Student: What surface of the target does this minibinder cover?

Tutor: The target is a Rieske domain-containing protein from Actinoplanes. The binder's helices lie across a helical patch rich in leucine and arginine, and over neighbouring strands and loops. Every structure and outcome here is a computational prediction, not a measurement.

Student: The target sequence is: MSGPDPVADAARAVRSQLDRLLPADQAAAAATELDAVLRRTDRGEATGPDLLAVLRRREPTRVAALSLLRGERAAAYRPLLGAALDVGGRYVCPRISCPETGDRLDDSEPVPRCPVHGVTMLRA

The starting binder, our first baseline, is: SFLERLLEYLEEKLGERRVEHYREARRAVMKEGPEAEKEYTIGLLRYLIPKFERAAEAIEALGDDSYKLYREIAERLKEMLKEVEAS

Binder Asp64, in a loop, rests on target Leu66 and forms a salt bridge with Arg70. Is aspartate 64 to glutamate predicted to bind more strongly?

Tutor: No, it appears to bind more weakly, and no reliable pose emerges. The charge is unchanged, so the extra length may be the difficulty.

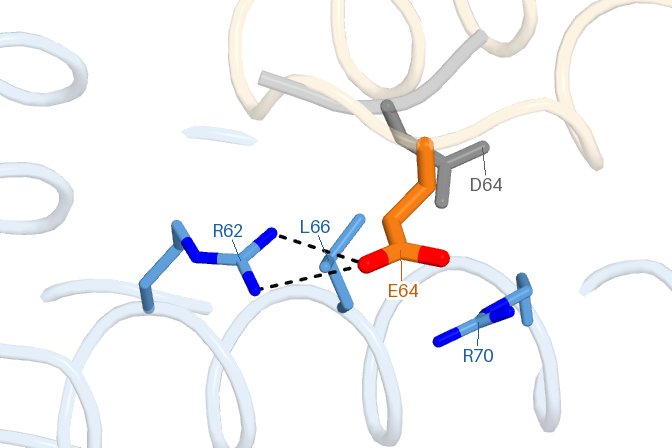
Aspartate 64 to glutamate near target Arg62, Leu66 and Arg70, with the old side chain gray, the new one orange and target residues blue. Throughout, dashed lines are the polar contacts of just the one model drawn; the text counts only contacts that most of the models share.

Student: Ile59, in the binder's third helix, lies against target Leu66, Leu69 and Arg70. Does isoleucine 59 to leucine weaken the interaction?

Tutor: Yes, it is predicted to, and the binder's placement becomes uncertain. The two are equal in size, so isoleucine's branching near the backbone probably fits better.

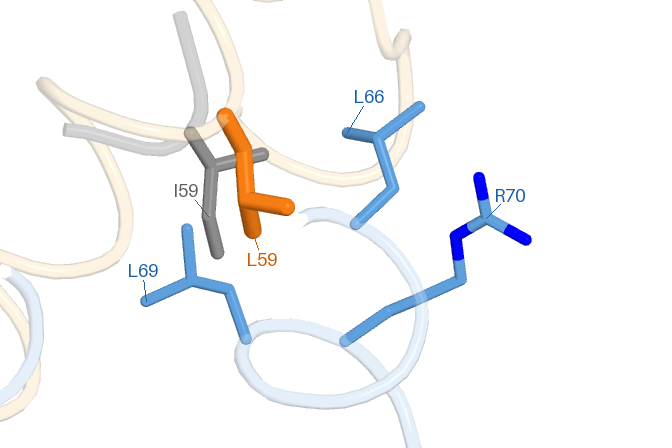
Isoleucine 59 to leucine near target Leu66, Leu69 and Arg70.

Student: Glu32, in the second helix, has no steady partner on the target. Would you expect glutamate 32 to threonine to destabilise the complex?

Tutor: No, stability likely stays the same. The pose shifts, but threonine finds no lasting contact either.

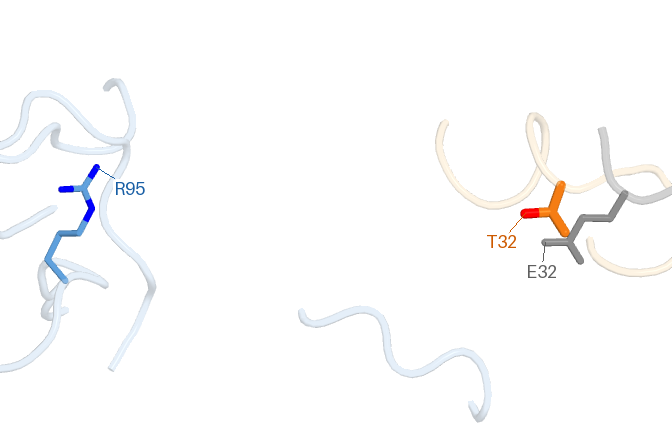
Glutamate 32 to threonine, with target Arg95.

Student: Would glutamate 32 to tyrosine, at that same unengaged position, make binding worse or better?

Tutor: Neither, by the prediction. The binder moves again, and even this large ring stays without a partner. We keep glutamate.

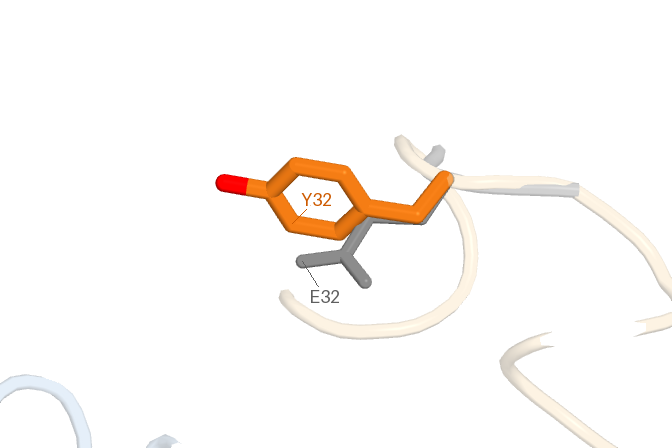
Glutamate 32 to tyrosine, with no target residue close enough to draw.

Student: Ala61, in the third helix, hydrogen-bonds through its backbone to target Arg56. Up, down or flat: how does alanine 61 to glutamate affect binding?

Tutor: Up, in the model, so this becomes the baseline. Glutamate forms a salt bridge with target Arg56 and leans on Leu52, probably profiting from both its charge and its reach. The pose shifts, bringing binder Lys51 against target Pro4.

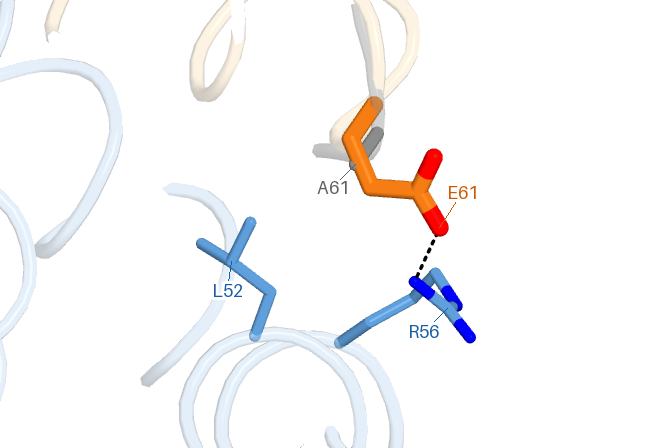
Alanine 61 to glutamate near target Leu52 and Arg56.

Student: Next door, binder Leu62 touches target Leu52, Arg56 and Leu66, and its backbone hydrogen-bonds to Arg62. Would leucine 62 to histidine hurt how the binder sticks?

Tutor: Yes, it's predicted to hurt badly, leaving no dependable pose. A polar ring probably sits poorly among leucines and the hydrocarbon stems of arginines.

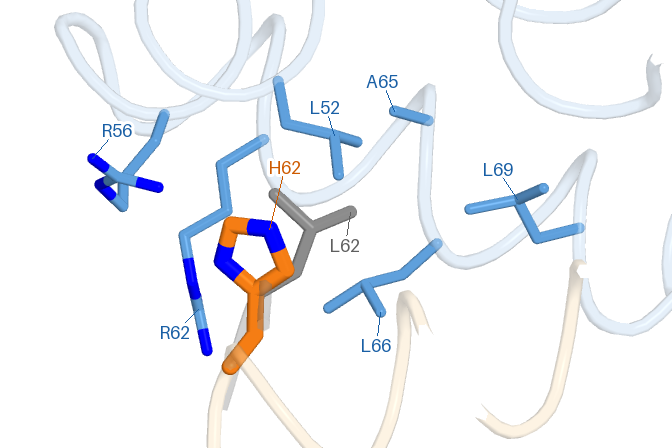
Leucine 62 to histidine amid target Leu52, Arg56, Arg62, Ala65, Leu66 and Leu69.

Student: Met30, in the second helix, makes no lasting target contact. Is methionine 30 to lysine predicted to bind more strongly?

Tutor: No, it appears comparable. The pose changes, but lysine also engages nothing steadily, so methionine stays.

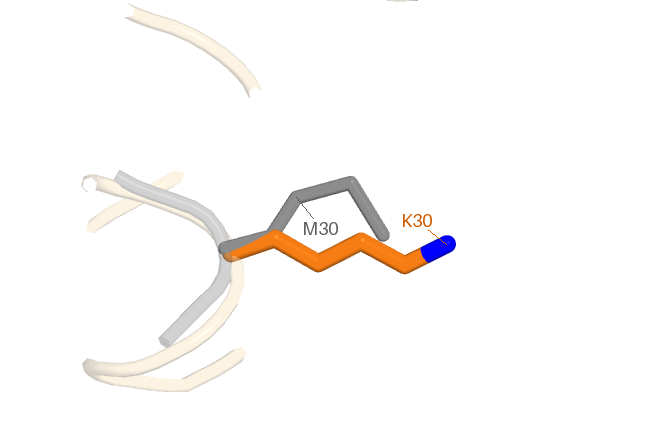
Methionine 30 to lysine, with no target residue close enough to draw.

Student: Ala55, in the third helix, only grazes target Pro6 and Leu69. Does alanine 55 to isoleucine weaken the interaction?

Tutor: No, the predicted interaction tightens greatly, and we carry this mutation forward. Isoleucine packs against both residues, apparently filling a hydrophobic gap. As the pose adjusts, binder His21 and Tyr22 settle on target Arg123, with Tyr22 hydrogen-bonding to its backbone.

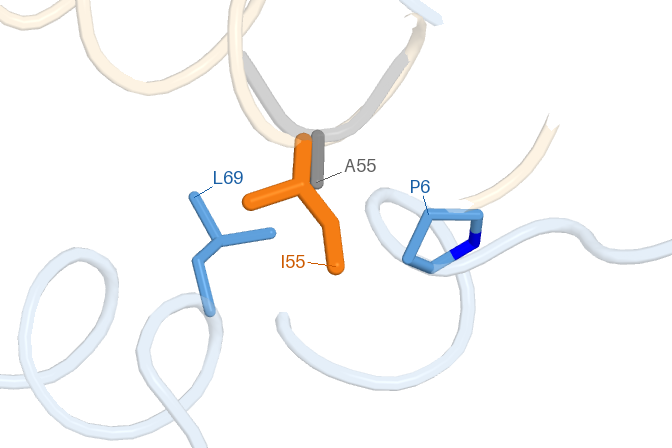
Alanine 55 to isoleucine near target Pro6 and Leu69.

Student: Pro50, in that same helix, sits against target Pro4. Would you expect proline 50 to arginine to destabilise the complex?

Tutor: Yes, the complex is likely destabilised. Arginine still touches target Pro4, but binder Tyr22 loses Arg123, and binder Glu32 loses a hydrogen bond it has by now made to target Thr120. Proline may shape the helix in a way that supports those distant contacts.

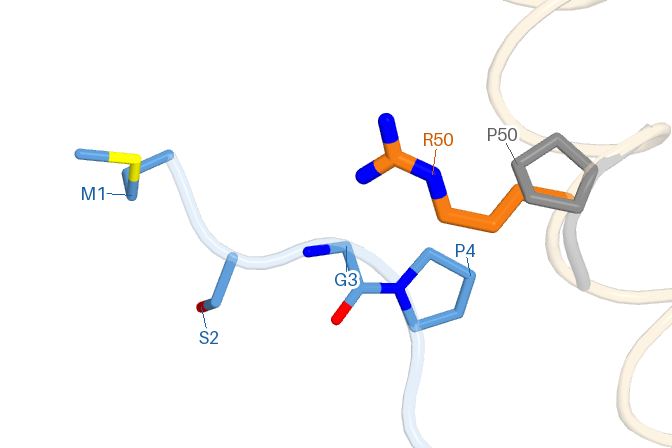
Proline 50 to arginine beside target Met1, Ser2, Gly3 and Pro4.

Student: Glu39, early in the third helix, forms a salt bridge with target Arg95. Would glutamate 39 to arginine make binding worse or better?

Tutor: Worse, as modelled. Arginine finds no steady partner, the pose shifts, and binder His21 and Tyr22 leave target Arg123. Losing the charge pair is the likely cause.

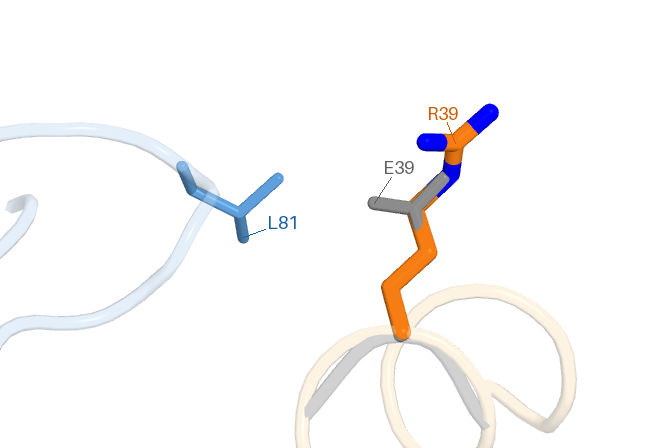
Glutamate 39 to arginine, with target Leu81.

Student: Glu24, in the second helix, pairs with target Arg104 and touches Val111, but lies near the like-charged Asp107. Up, down or flat for glutamate 24 to valine?

Tutor: Down, the prediction says. Valine holds no steady contact, and binder His21 and Tyr22 slide from target Arg123 to Ala75 and Ala74, respectively. The salt bridge seems to be worth more than any repulsion costs.

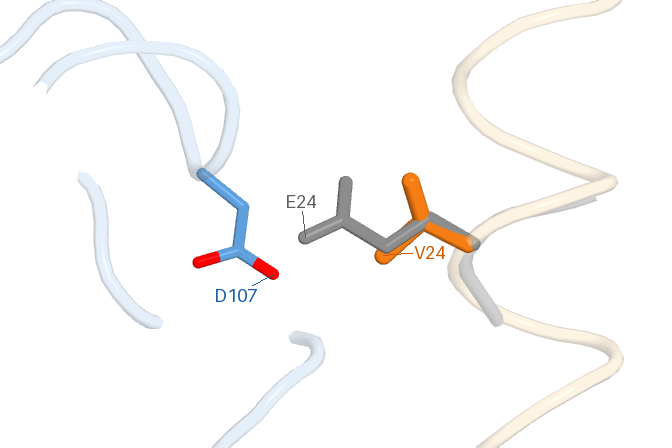
Glutamate 24 to valine, with target Asp107.

Student: One turn along, binder Ala28 just brushes target Thr120. Would alanine 28 to leucine hurt binding?

Tutor: No, it should help, according to the model, and it joins the baseline. Leucine reaches target Val111, plausibly adding useful hydrophobic contact, while binder Ile59 regains its contact with target Arg70.

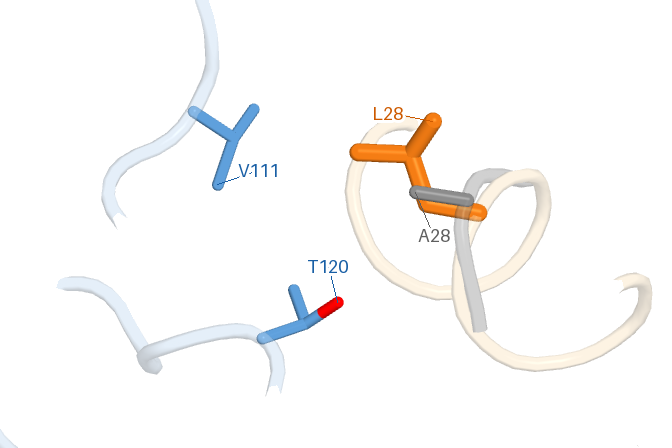
Alanine 28 to leucine near target Val111 and Thr120.

Student: Back to binder Glu39 and its salt bridge with target Arg95. Is glutamate 39 to proline predicted to bind more strongly?

Tutor: No, it appears to bind far more weakly. Proline has no steady contact, and the binder shifts: its Tyr40, Leu44 and Tyr47 meet target Tyr77, while contacts with target Gly71 and Arg123 disappear. Besides removing the charge, proline may distort the helix.

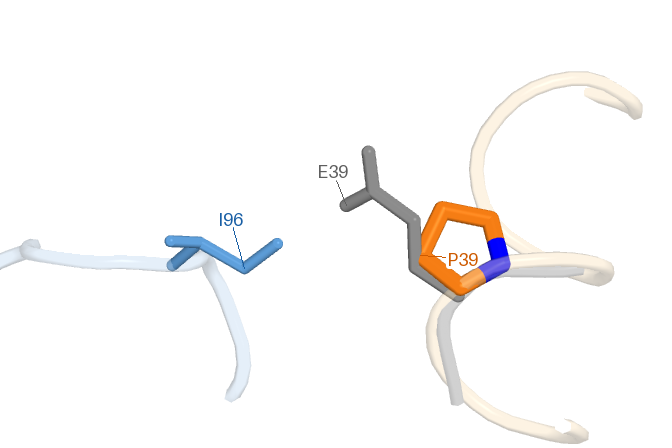
Glutamate 39 to proline, with target Ile96.

Student: Ala25, in the second helix, lightly touches target Thr120 and Met121. Does alanine 25 to methionine weaken the interaction?

Tutor: Yes, severely, in the prediction. Methionine reaches target Tyr91 and Val111, but the pose moves, separating binder Tyr22 from target Arg123 and binder Glu24 from target Arg104. There is probably too little room for it.

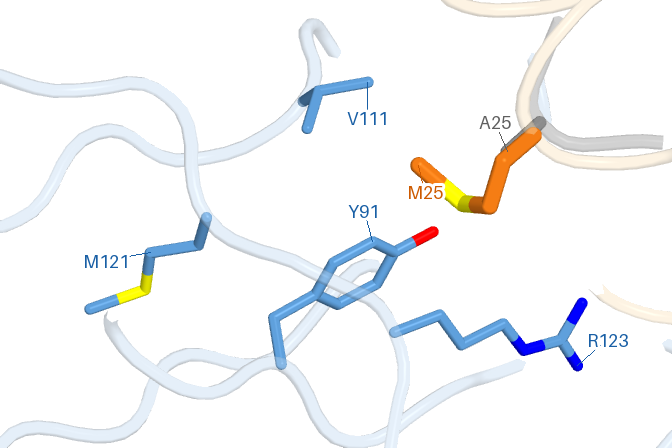
Alanine 25 to methionine among target Tyr91, Val111, Met121 and Arg123.

Student: Binder Leu28 rests on target Val111. Would you expect leucine 28 to phenylalanine to destabilise the complex?

Tutor: Yes, it is likely destabilised. The ring touches the same valine without adding a partner, and binder Ile59 loses target Arg70. The contacts leave the cause unclear, though leucine may simply be the better size.

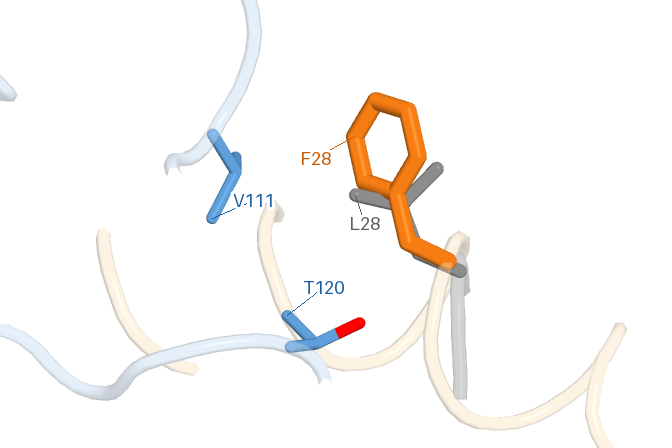
Leucine 28 to phenylalanine near target Val111 and Thr120.

Student: Would glutamate 39 to glycine, at the binder position paired with target Arg95, make binding worse or better?

Tutor: Worse is the prediction. Glycine merely skims target Cys93 through Ile96. In the shifted pose, binder Tyr22 trades target Arg123 for Ala124, and binder Leu28 and Val29 meet target Leu122, but binder Glu24 loses its salt bridge. Arginine, proline and glycine all forfeit the pairing with Arg95, which suggests that the acid matters.

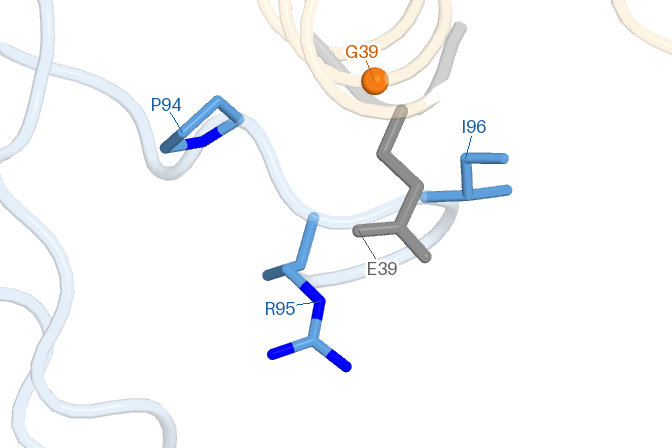
Glutamate 39 to glycine near target Pro94, Arg95 and Ile96.

Student: Tyr70, in the binder's fourth helix, lies on target Arg70 and hydrogen-bonds to its backbone. Up, down or flat for tyrosine 70 to aspartate?

Tutor: Sharply down, as computed. Aspartate forms a salt bridge with target Arg73 instead, and the binder moves onto the stretch from Arg73 to Ala75, giving up contacts with Gly71 and Arg123. The new charge pair apparently cannot replace the ring's packing and hydrogen bond.

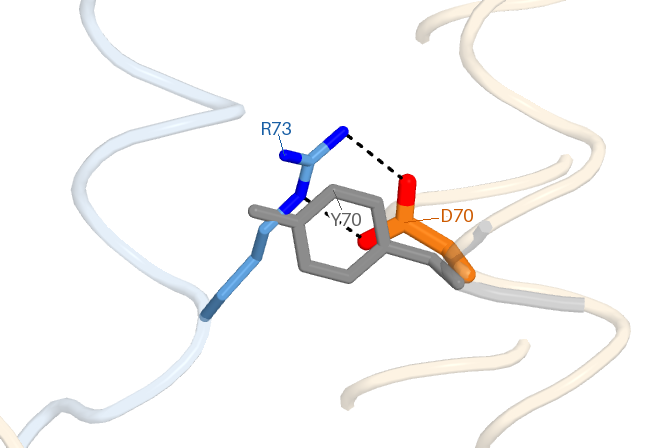
Tyrosine 70 to aspartate, with target Arg73.

Student: Binder Asp64 still touches target Leu66 and pairs with Arg70. On the present baseline, would aspartate 64 to glutamate hurt binding?

Tutor: Yes, it's predicted to hurt a great deal. Glutamate keeps both contacts, yet binder Glu39 loses target Arg95 and binder Ile59 loses target Arg70. Nothing local explains so large a drop, but both backgrounds favor the shorter acid.

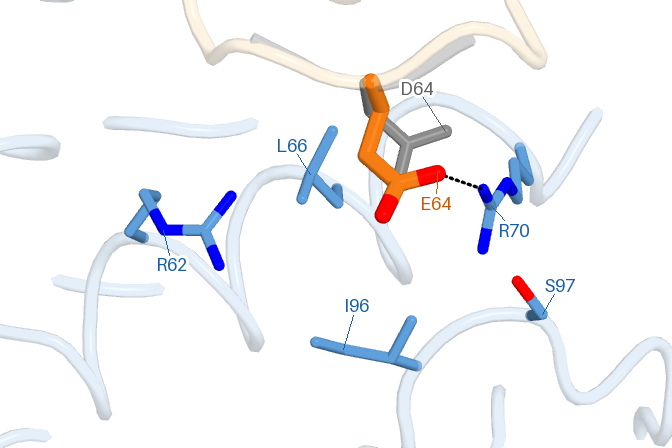
Aspartate 64 to glutamate, with target Arg62, Leu66, Arg70, Ile96 and Ser97.

Student: Binder Ile55 nestles against target Pro6 and Leu69. Is isoleucine 55 to asparagine predicted to bind more strongly?

Tutor: No, it appears to bind far more weakly, with no trustworthy pose. Since isoleucine also beats alanine, this spot seems to need both bulk and hydrophobicity.

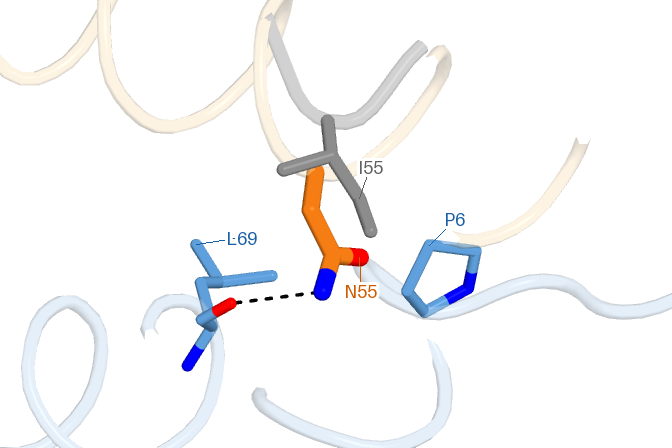
Isoleucine 55 to asparagine near target Pro6 and Leu69.

Student: Which design comes out best overall?

Tutor: The one combining alanine 61 to glutamate, alanine 55 to isoleucine and alanine 28 to leucine. It is predicted to bind far better than the starting binder, with a confidently modelled interface. Its sequence is: SFLERLLEYLEEKLGERRVEHYREARRLVMKEGPEAEKEYTIGLLRYLIPKFERIAEAIEELGDDSYKLYREIAERLKEMLKEVEAS

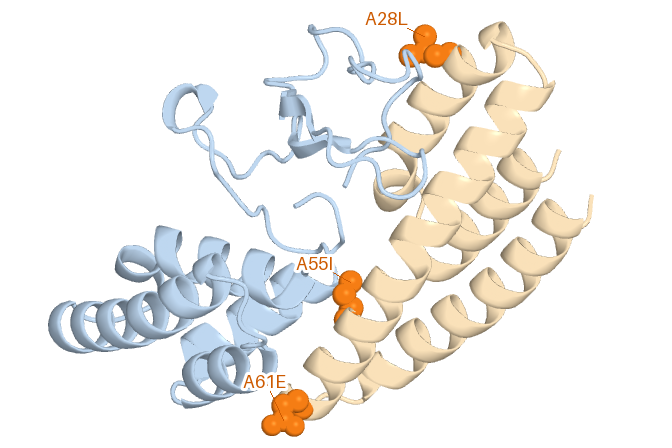
The whole final complex, with the target pale blue, the binder pale orange and the side chains that differ from the start as orange spheres.

Student: So what does this target want from a binder?

Tutor: The predictions favor a hydrophobic centre, with binder Ile55, Ile59 and Leu62 covering target Pro6, Leu52, Leu66 and Leu69. They also favor binder Leu28 on target Val111, Tyr70 on target Arg70 and Pro50 beside target Pro4.

Around these, they favor acids facing arginines: binder Glu24, Glu39, Glu61 and Asp64 pair with target Arg104, Arg95, Arg56 and Arg70, respectively. Binder His21, Tyr22 and Tyr47 hold the target's C-terminal end, though no variant tests them directly. Binder positions 30 and 32 tolerate the mutations tried, although Glu32 ends up bonded to target Arg113 and Thr120.

The predictions argue against polar residues in the hydrophobic centre, removing those paired acids, or adding bulk at binder position 25. Even modest swaps, such as leucine at 59, phenylalanine at 28 or glutamate at 64, are expected to weaken binding.